Engineer: Which surface does the binder cover on this target, the DUF4160 domain-containing protein from Hyphomicrobiales? The binder is a nanobody, and residues are numbered sequentially along each chain.
Target sequence: MHYIHHASAGHSRMPRIATLRSGAAIYVYADDHAPPHFHVRGARSNAQIRIEDLQVMRGFVLKADLVEAIEFAVANSDLLDTKWREFNERD
Starting binder sequence: EVQLVESGGGLVQPGGSLRLSCVGSGRSIGDYLMGWYRQAPGQEPEFLARIYTSGSTKYADSVKGRFTISRDLAKSTVYLQMDYLKPEDTAVYYCNALLVSTLEQAWGQGTQVTVSS

A model of the two together, with the target as the first chain:
Amino acid sequence: MHYIHHASAGHSRMPRIATLRSGAAIYVYADDHAPPHFHVRGARSNAQIRIEDLQVMRGFVLKADLVEAIEFAVANSDLLDTKWREFNERD
Amino acid sequence: EVQLVESGGGLVQPGGSLRLSCVGSGRSIGDYLMGWYRQAPGQEPEFLARIYTSGSTKYADSVKGRFTISRDLAKSTVYLQMDYLKPEDTAVYYCNALLVSTLEQAWGQGTQVTVSS
Repeated sequence: MHYIHHASAGHSRMPRIATLRSGAAIYVYADDHAPPHFHVRGARSNAQIRIEDLQVMRGFVLKADLVEAIEFAVANSDLLDTKWREFNERD
Repeated sequence: EVQLVESGGGLVQPGGSLRLSCVGSGRSIGDYLMGWYRQAPGQEPEFLARIYTSGSTKYADSVKGRFTISRDLAKSTVYLQMDYLKPEDTAVYYCNALLVSTLEQAWGQGTQVTVSS
């Protein structure tokens, strides 16, 4: 059960980065622990993928969601790095 | 399927350089995410570098500034230029290929790099 009154008001700590064709979504969370990673979340997928080498760190992910998540990460490597630093590495 | 063979390892003094090569056969390496890993005895494998299908690159912090991944698609070869080598870089170095559309991976057999005075 999720609290209903956060996220959409322009706070950048939990943005959805993308929605995949499969319907799953990519997230980079604020105040998350190392190593740098993103999340793939969908109806039947909930996994953490290391940004550095694109290996699944934790969780379960349907193959179709994983293929599309990796395709997104390949095309958007700089974006994912930038969002991780912005949300998790204070300057 | 792609098959990978590494070469170029050897013994080098601290501060020296080596260039590793990884020759791919079977399929064009241009369709693959190509990468380098290393493993020292008793250690877990460590990611070092990746070159994407676009040609863009990514590096582990431990080697950024000292190691450079590159490729020559005409020769079906990926390189790892290693500069300012340290004893801590001693390991077996492995080439890796990932075909994103199927998630198939291939690994080479490895090439030994030893950095010792």

Analyst: It covers a helical face with a greasy strip, plus a neighboring loop that is more polar. In CDR3, the binder's Leu103 lies on the target's Lys63, Leu66 and Val67, and Val100 on Ile70 and Glu71. Leu33 and Tyr52 both rest on Val74. Arg50 hydrogen-bonds to the backbone of Asp53 in the loop, where framework Phe47 also sits. Lys58 pairs with Asp81 and hydrogen-bonds to Ser77. All of this is computed, structures and verdicts alike: a model scores the interface, and nothing has been measured.

Engineer: The first variant is S101I, in CDR3. What does the mutation do?

Analyst: It is disfavored by the calculation, so the starting design remains the working design. Ser101 only grazes the target's Val67. With Ile101 the model can't settle on a placement, so the contacts don't explain the drop.

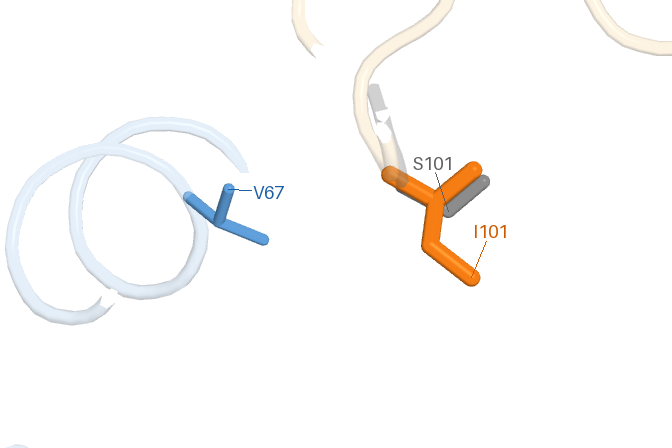
Close-up of S101I near the target's Val67, with the old side chain gray, the new one orange and target residues blue. Here and below, any dashes link polar atoms that lie close in one sampled model; the text follows the consensus of the predictions, so the two can differ.

Engineer: Next is Y52S/L98F/S101R, one mutation in CDR2 and two in CDR3.

Analyst: This variant is a far better predicted binder, and it becomes the working design. Ser52 merely brushes Val74, where Tyr52 had packed. Phe98 now lies against Ile70, while Leu98 had no steady contact. Arg101 touches Val67 as lightly as Ser101 did. Nearby, Arg50 moves its hydrogen bonding from the backbone of Asp53 to that of Ile51 and reaches Leu54, though Leu33 lets go of Val74 and Lys58 of Ser77. A large aromatic ring probably suits greasy Ile70, but the three mutations came together, so none can claim the gain.

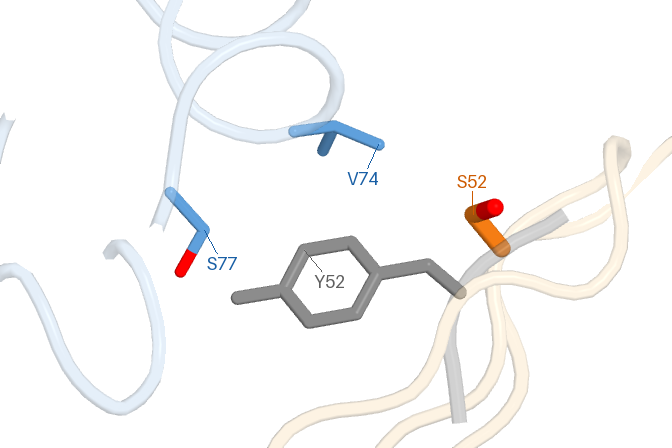
Close-up of Y52S near the target's Val74 and Ser77.

Engineer: On that design, what about L33F/T102A/L103A?

Analyst: Predicted binding diminishes sharply, and the working design stands. Ala103 keeps Leu66 and Val67 but loses Lys63. Phe33 packs against Val74, and Ala102 makes only faint contact with Lys63 and Val67. Tyr37 gains hydrogen bonds to Asp53 and Gln55, while Arg50 loses the Ile51 backbone and Leu54. Alanine's small side chain likely covers too little of the greasy strip, though the mutations can't be separated.

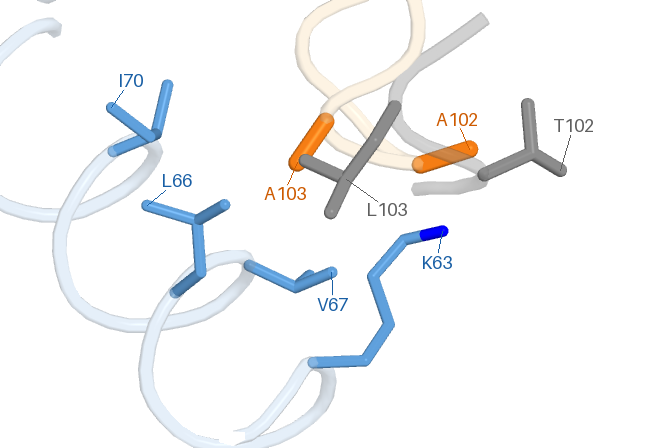
Close-up of T102A and L103A near the target's Lys63, Leu66, Val67 and Ile70.

Engineer: Y59E puts a negative charge in CDR2. How does it fare?

Analyst: The calculation sees about the same binder, so the mutation isn't carried forward. Tyr59 only skims the target's Glu52, and Glu59 has no steady contact at all. Leu33 returns to Val74 and Arg50 gains a hydrogen bond to Ser77, without a visible benefit. Position 59 seems to sit too far out to matter much.

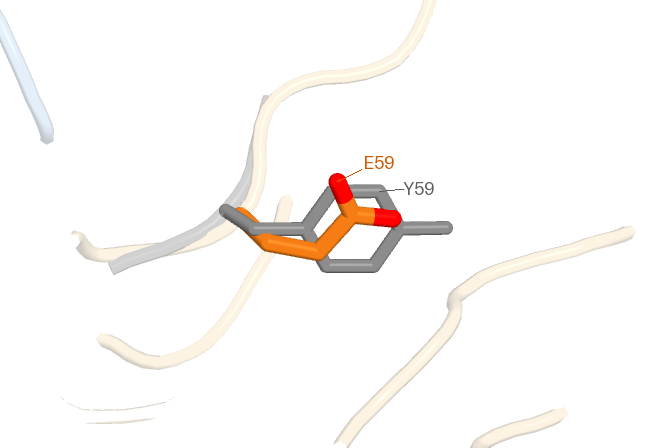
Close-up of Y59E, with no target residue close enough to be drawn.

Engineer: And Y59H?

Analyst: Predicted binding is again level, and the working design keeps Tyr59. His59 grazes Glu52 much as tyrosine does, which fits a marginal position.

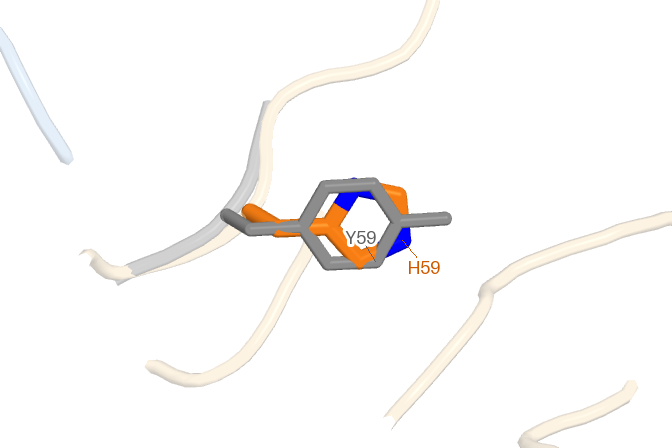
Close-up of Y59H, with no target residue close enough to be drawn.

Engineer: Y59R brings a positive charge to the same place, near the target's Glu52.

Analyst: That, too, leaves the prediction about where it was, and the working design is unchanged. Arg59 makes only slight contact with Glu52, so the opposite charges apparently gain little from each other here.

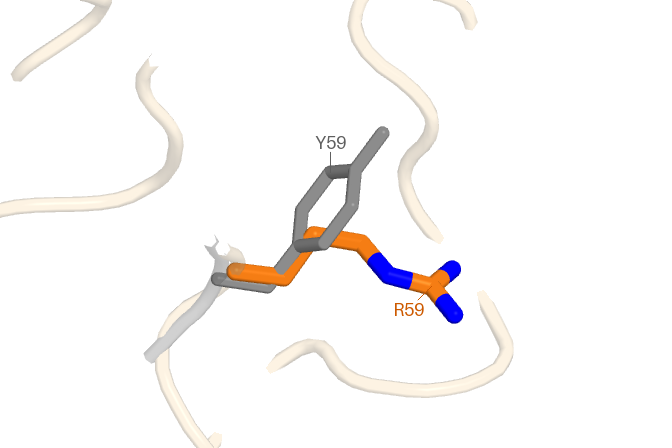
Close-up of Y59R, with no target residue close enough to be drawn.

Engineer: Now R50T/V100D/T102R, which changes CDR2 and CDR3 together.

Analyst: It is strongly disfavored by the calculation, and the working design stays. The model docks this variant differently. Thr50 and Arg102 find no steady contact, while Asp100 leaves Ile70, packs against His2 and hydrogen-bonds to Arg21 through its own backbone. A charged Asp100 is probably a poor match for greasy Ile70, but losing Arg50 may matter as much.

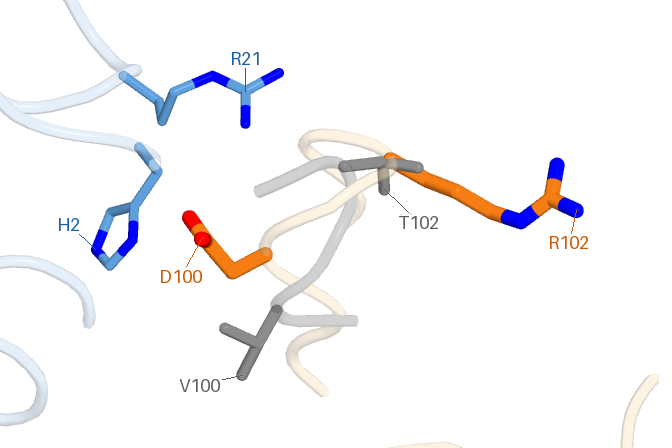
Close-up of V100D and T102R near the target's His2 and Arg21, with the old binder laid onto the new pose.

Engineer: What if R101S restores the original serine?

Analyst: Serine and arginine come out about equal, so Arg101 stays in the working design. Either one just touches Val67. That suggests Arg101 adds little to the earlier three-part gain.

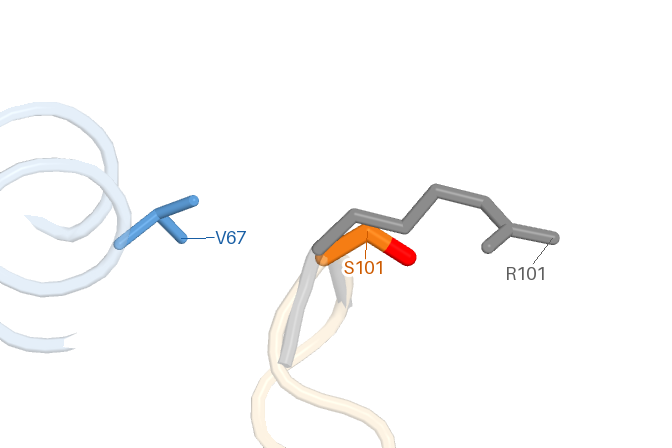
Close-up of R101S near the target's Val67.

Engineer: R50K keeps the positive charge in CDR2. Is charge enough?

Analyst: Apparently not: this is a far poorer predicted binder, and the working design keeps Arg50. Arginine's side chain hydrogen-bonds to the backbone of both Ile51 and Glu52 and packs against Leu54. Lys50 holds only Glu52. New hydrogen bonds from Tyr37 to Asp53 and from Gln105 to Gln55 don't make up the difference. The likely reason is that arginine's wider head group can form more hydrogen bonds than lysine's single amine.

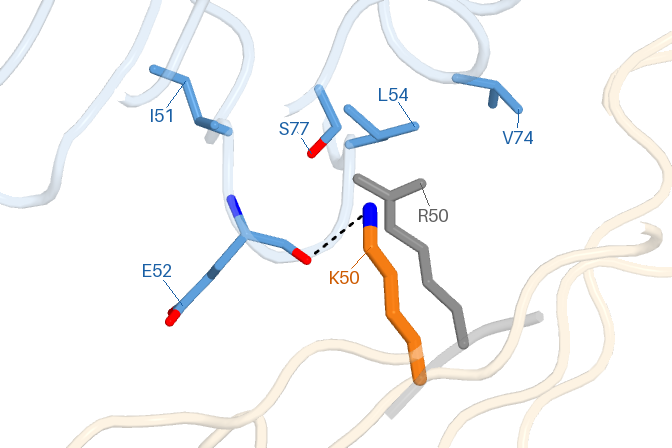
Close-up of R50K near the target's Ile51, Glu52, Leu54, Val74 and Ser77.

Engineer: R50Y/T102P/L103F tries an aromatic at 50 along with two CDR3 mutations.

Analyst: The calculation marks it down heavily, and nothing carries forward. The model has no trustworthy placement for the variant, so its new contacts can't be read. Tyr50 lacks arginine's positive charge, which may contribute, but the other two mutations are entangled with it.

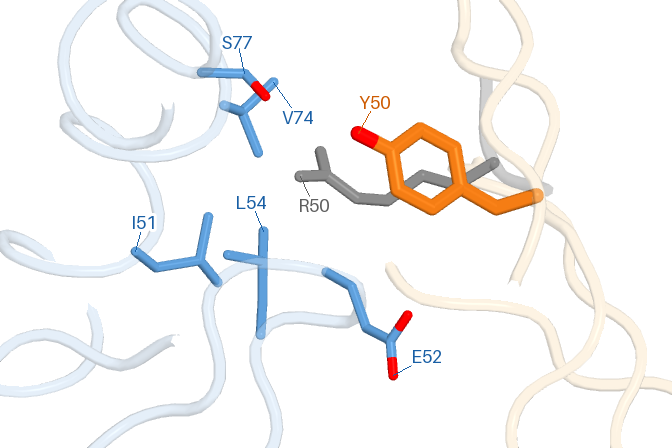
Close-up of R50Y near the target's Ile51, Glu52, Leu54, Val74 and Ser77.

Engineer: S52F returns an aromatic to position 52, this time alone.

Analyst: Phenylalanine here is predicted to diminish binding, so Ser52 stays. Phe52 does pack against Val74, and Lys58 regains Ser77. Yet Arg50 gives up the backbone of Ile51 and Glu52, along with Leu54, for the backbone of Asp53. The bulkier side chain may cost more at Arg50 than it earns on Val74.

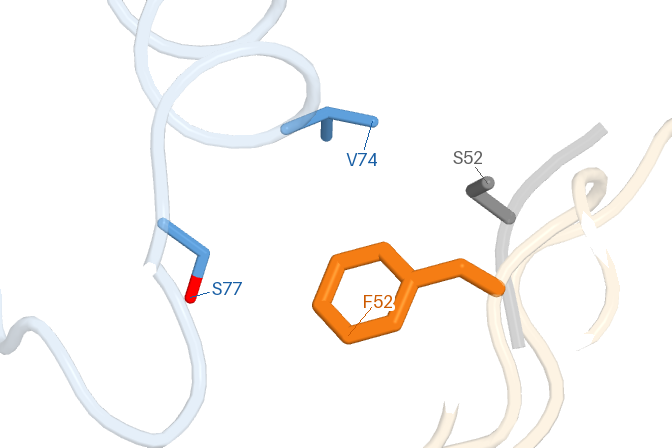
Close-up of S52F near the target's Val74 and Ser77.

Engineer: Then R50S/V100E/L103W?

Analyst: This is a much poorer predicted binder, and the working design holds. No placement is reliable enough to interpret. Glu100 would set a negative charge where Val100 meets Ile70, a plausible problem, but Arg50 and Leu103 are replaced as well.

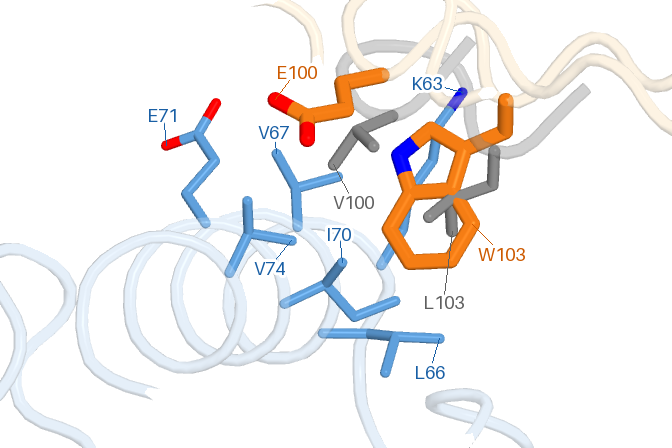
Close-up of V100E and L103W near the target's Lys63, Leu66, Val67, Ile70, Glu71 and Val74, laid onto the earlier design's pose.

Engineer: R50K/V100K/L103F puts lysine at both 50 and 100.

Analyst: Predicted binding falls steeply, leaving the working design in place. The pose is again too uncertain to read. R50K alone is already strongly disfavored, so it probably accounts for part of the fall; the shares of the other two are unknown.

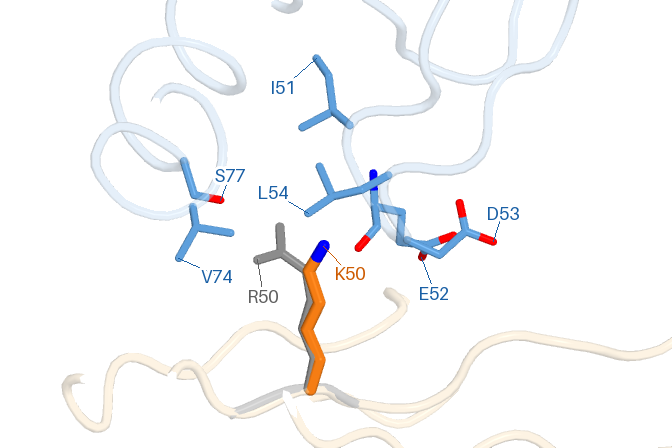
Close-up of R50K near the target's Ile51, Glu52, Asp53, Leu54, Val74 and Ser77, laid onto the earlier design's pose.

Engineer: K58Y removes the lysine that pairs with Asp81. What happens?

Analyst: The mutation is favored by the calculation, and Tyr58 joins the working design. The salt bridge goes, but Tyr58 hydrogen-bonds to Asp81 and packs across Glu52, Ser77 and Asp81. Leu33 also settles on Val74, and Arg50 hydrogen-bonds to Ser77. An aromatic ring with a hydroxyl can offer both broad contact and a polar link, which likely outweighs the lost charge pair.

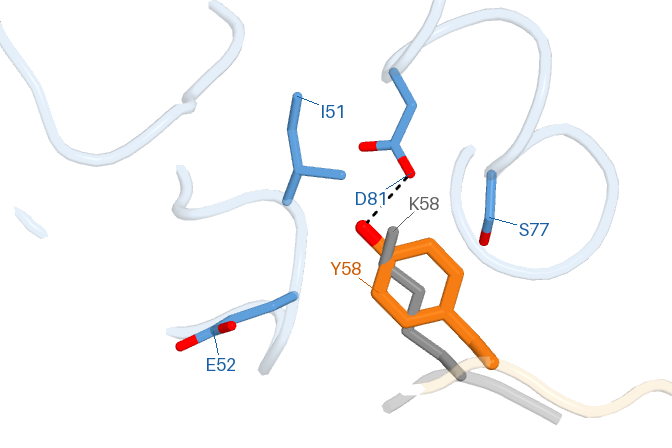
Close-up of K58Y near the target's Ile51, Glu52, Ser77 and Asp81.

Engineer: Y58F/F98L/V100Y changes that new tyrosine and two CDR3 residues.

Analyst: Together they make a poorer predicted binder, so all three are dropped. Phe58 keeps the packing and adds Ile51, but loses the hydrogen bond to Asp81. Leu98 barely meets Ile70, and Tyr100 shifts from Ile70 to Glu71 and Val74. Leu103 also lets go of Lys63. Phenylalanine's missing hydroxyl is one likely cost, though not separable from the rest.

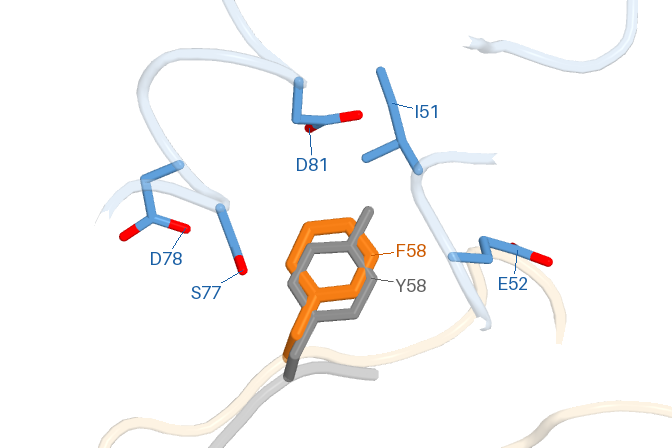
Close-up of Y58F near the target's Ile51, Glu52, Ser77, Asp78 and Asp81.

Engineer: S52E tests a charge at position 52.

Analyst: It is disfavored by the calculation, and Ser52 remains. The binder's Glu52 packs against the target's Val74, which Ser52 hardly meets. A greasy valine gives a negative charge no partner, a likely reason for the loss.

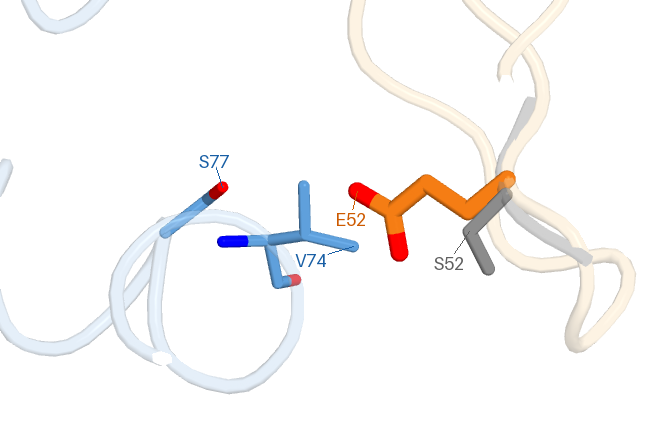
Close-up of S52E near the target's Val74 and Ser77.

Engineer: L103I is a subtle swap in CDR3.

Analyst: Predicted binding stays about even, and the working design keeps leucine. Ile103 covers the same Lys63, Leu66 and Val67, and the backbone of Thr102 gains a hydrogen bond to Lys63. The two side chains are equally greasy and alike in size, which fits the tie.

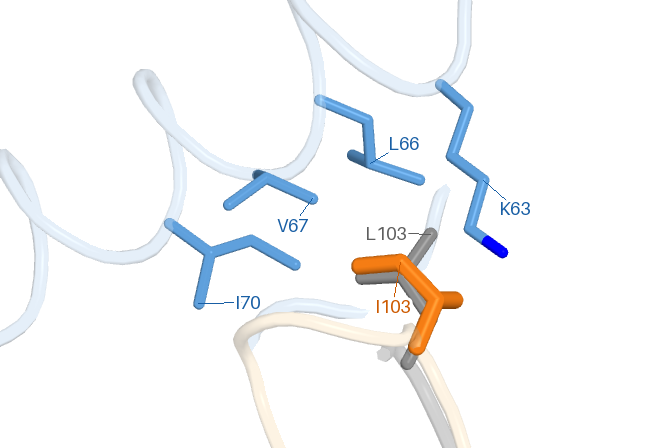
Close-up of L103I near the target's Lys63, Leu66, Val67 and Ile70.

Engineer: And R50F/R101E/T102Y?

Analyst: This variant is predicted to bind far more weakly, so the working design stands. The model offers no dependable pose. Phe50 can't replace arginine's charge or side-chain hydrogen bonds, a probable factor, though the other mutations may add to the loss.

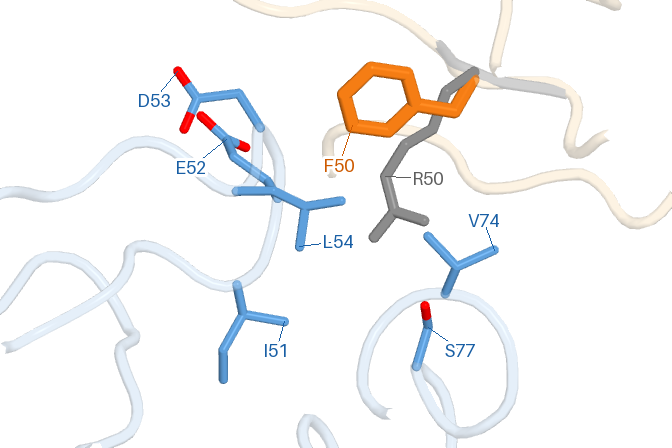
Close-up of R50F near the target's Ile51, Glu52, Asp53, Leu54, Val74 and Ser77, laid onto the earlier design's pose.

Engineer: So which design is the overall best?

Analyst: The one carrying Y52S/L98F/S101R and K58Y, a far better predicted binder than the start.
Final binder sequence: EVQLVESGGGLVQPGGSLRLSCVGSGRSIGDYLMGWYRQAPGQEPEFLARISTSGSTYYADSVKGRFTISRDLAKSTVYLQMDYLKPEDTAVYYCNAFLVRTLEQAWGQGTQVTVSS

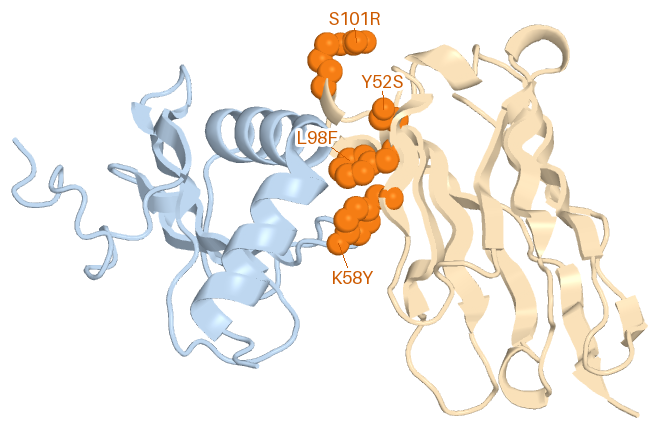
The whole final complex, with the target pale blue, the binder pale orange and the side chains that differ from the start as orange spheres.

Engineer: What does this target want from a binder?

Analyst: The predictions favor arginine at 50, reaching the loop backbone at Ile51 and Glu52; even lysine alone costs a great deal. At 58 they favor tyrosine over lysine, spanning Glu52, Ser77 and Asp81. Its hydroxyl probably helps, but phenylalanine was tried only in company.

The greasy strip calls for greasy side chains. Leucine or isoleucine serves at 103, over Leu66 and Val67. Phe98 and Val100 both meet Ile70, but neither position was tested alone, so those preferences are tentative. So is the case against a charge at 100, where aspartate, glutamate and lysine each appeared only in losing combinations.

At 52, small serine is favored over phenylalanine or glutamate, so more contact with Val74 is no benefit in itself. Position 59 is tolerant, and 101 accepts serine or arginine, though isoleucine was disfavored there in the starting design. The main things to avoid are replacing Arg50, putting bulk or charge at 52, and trimming the residues that cover the greasy strip.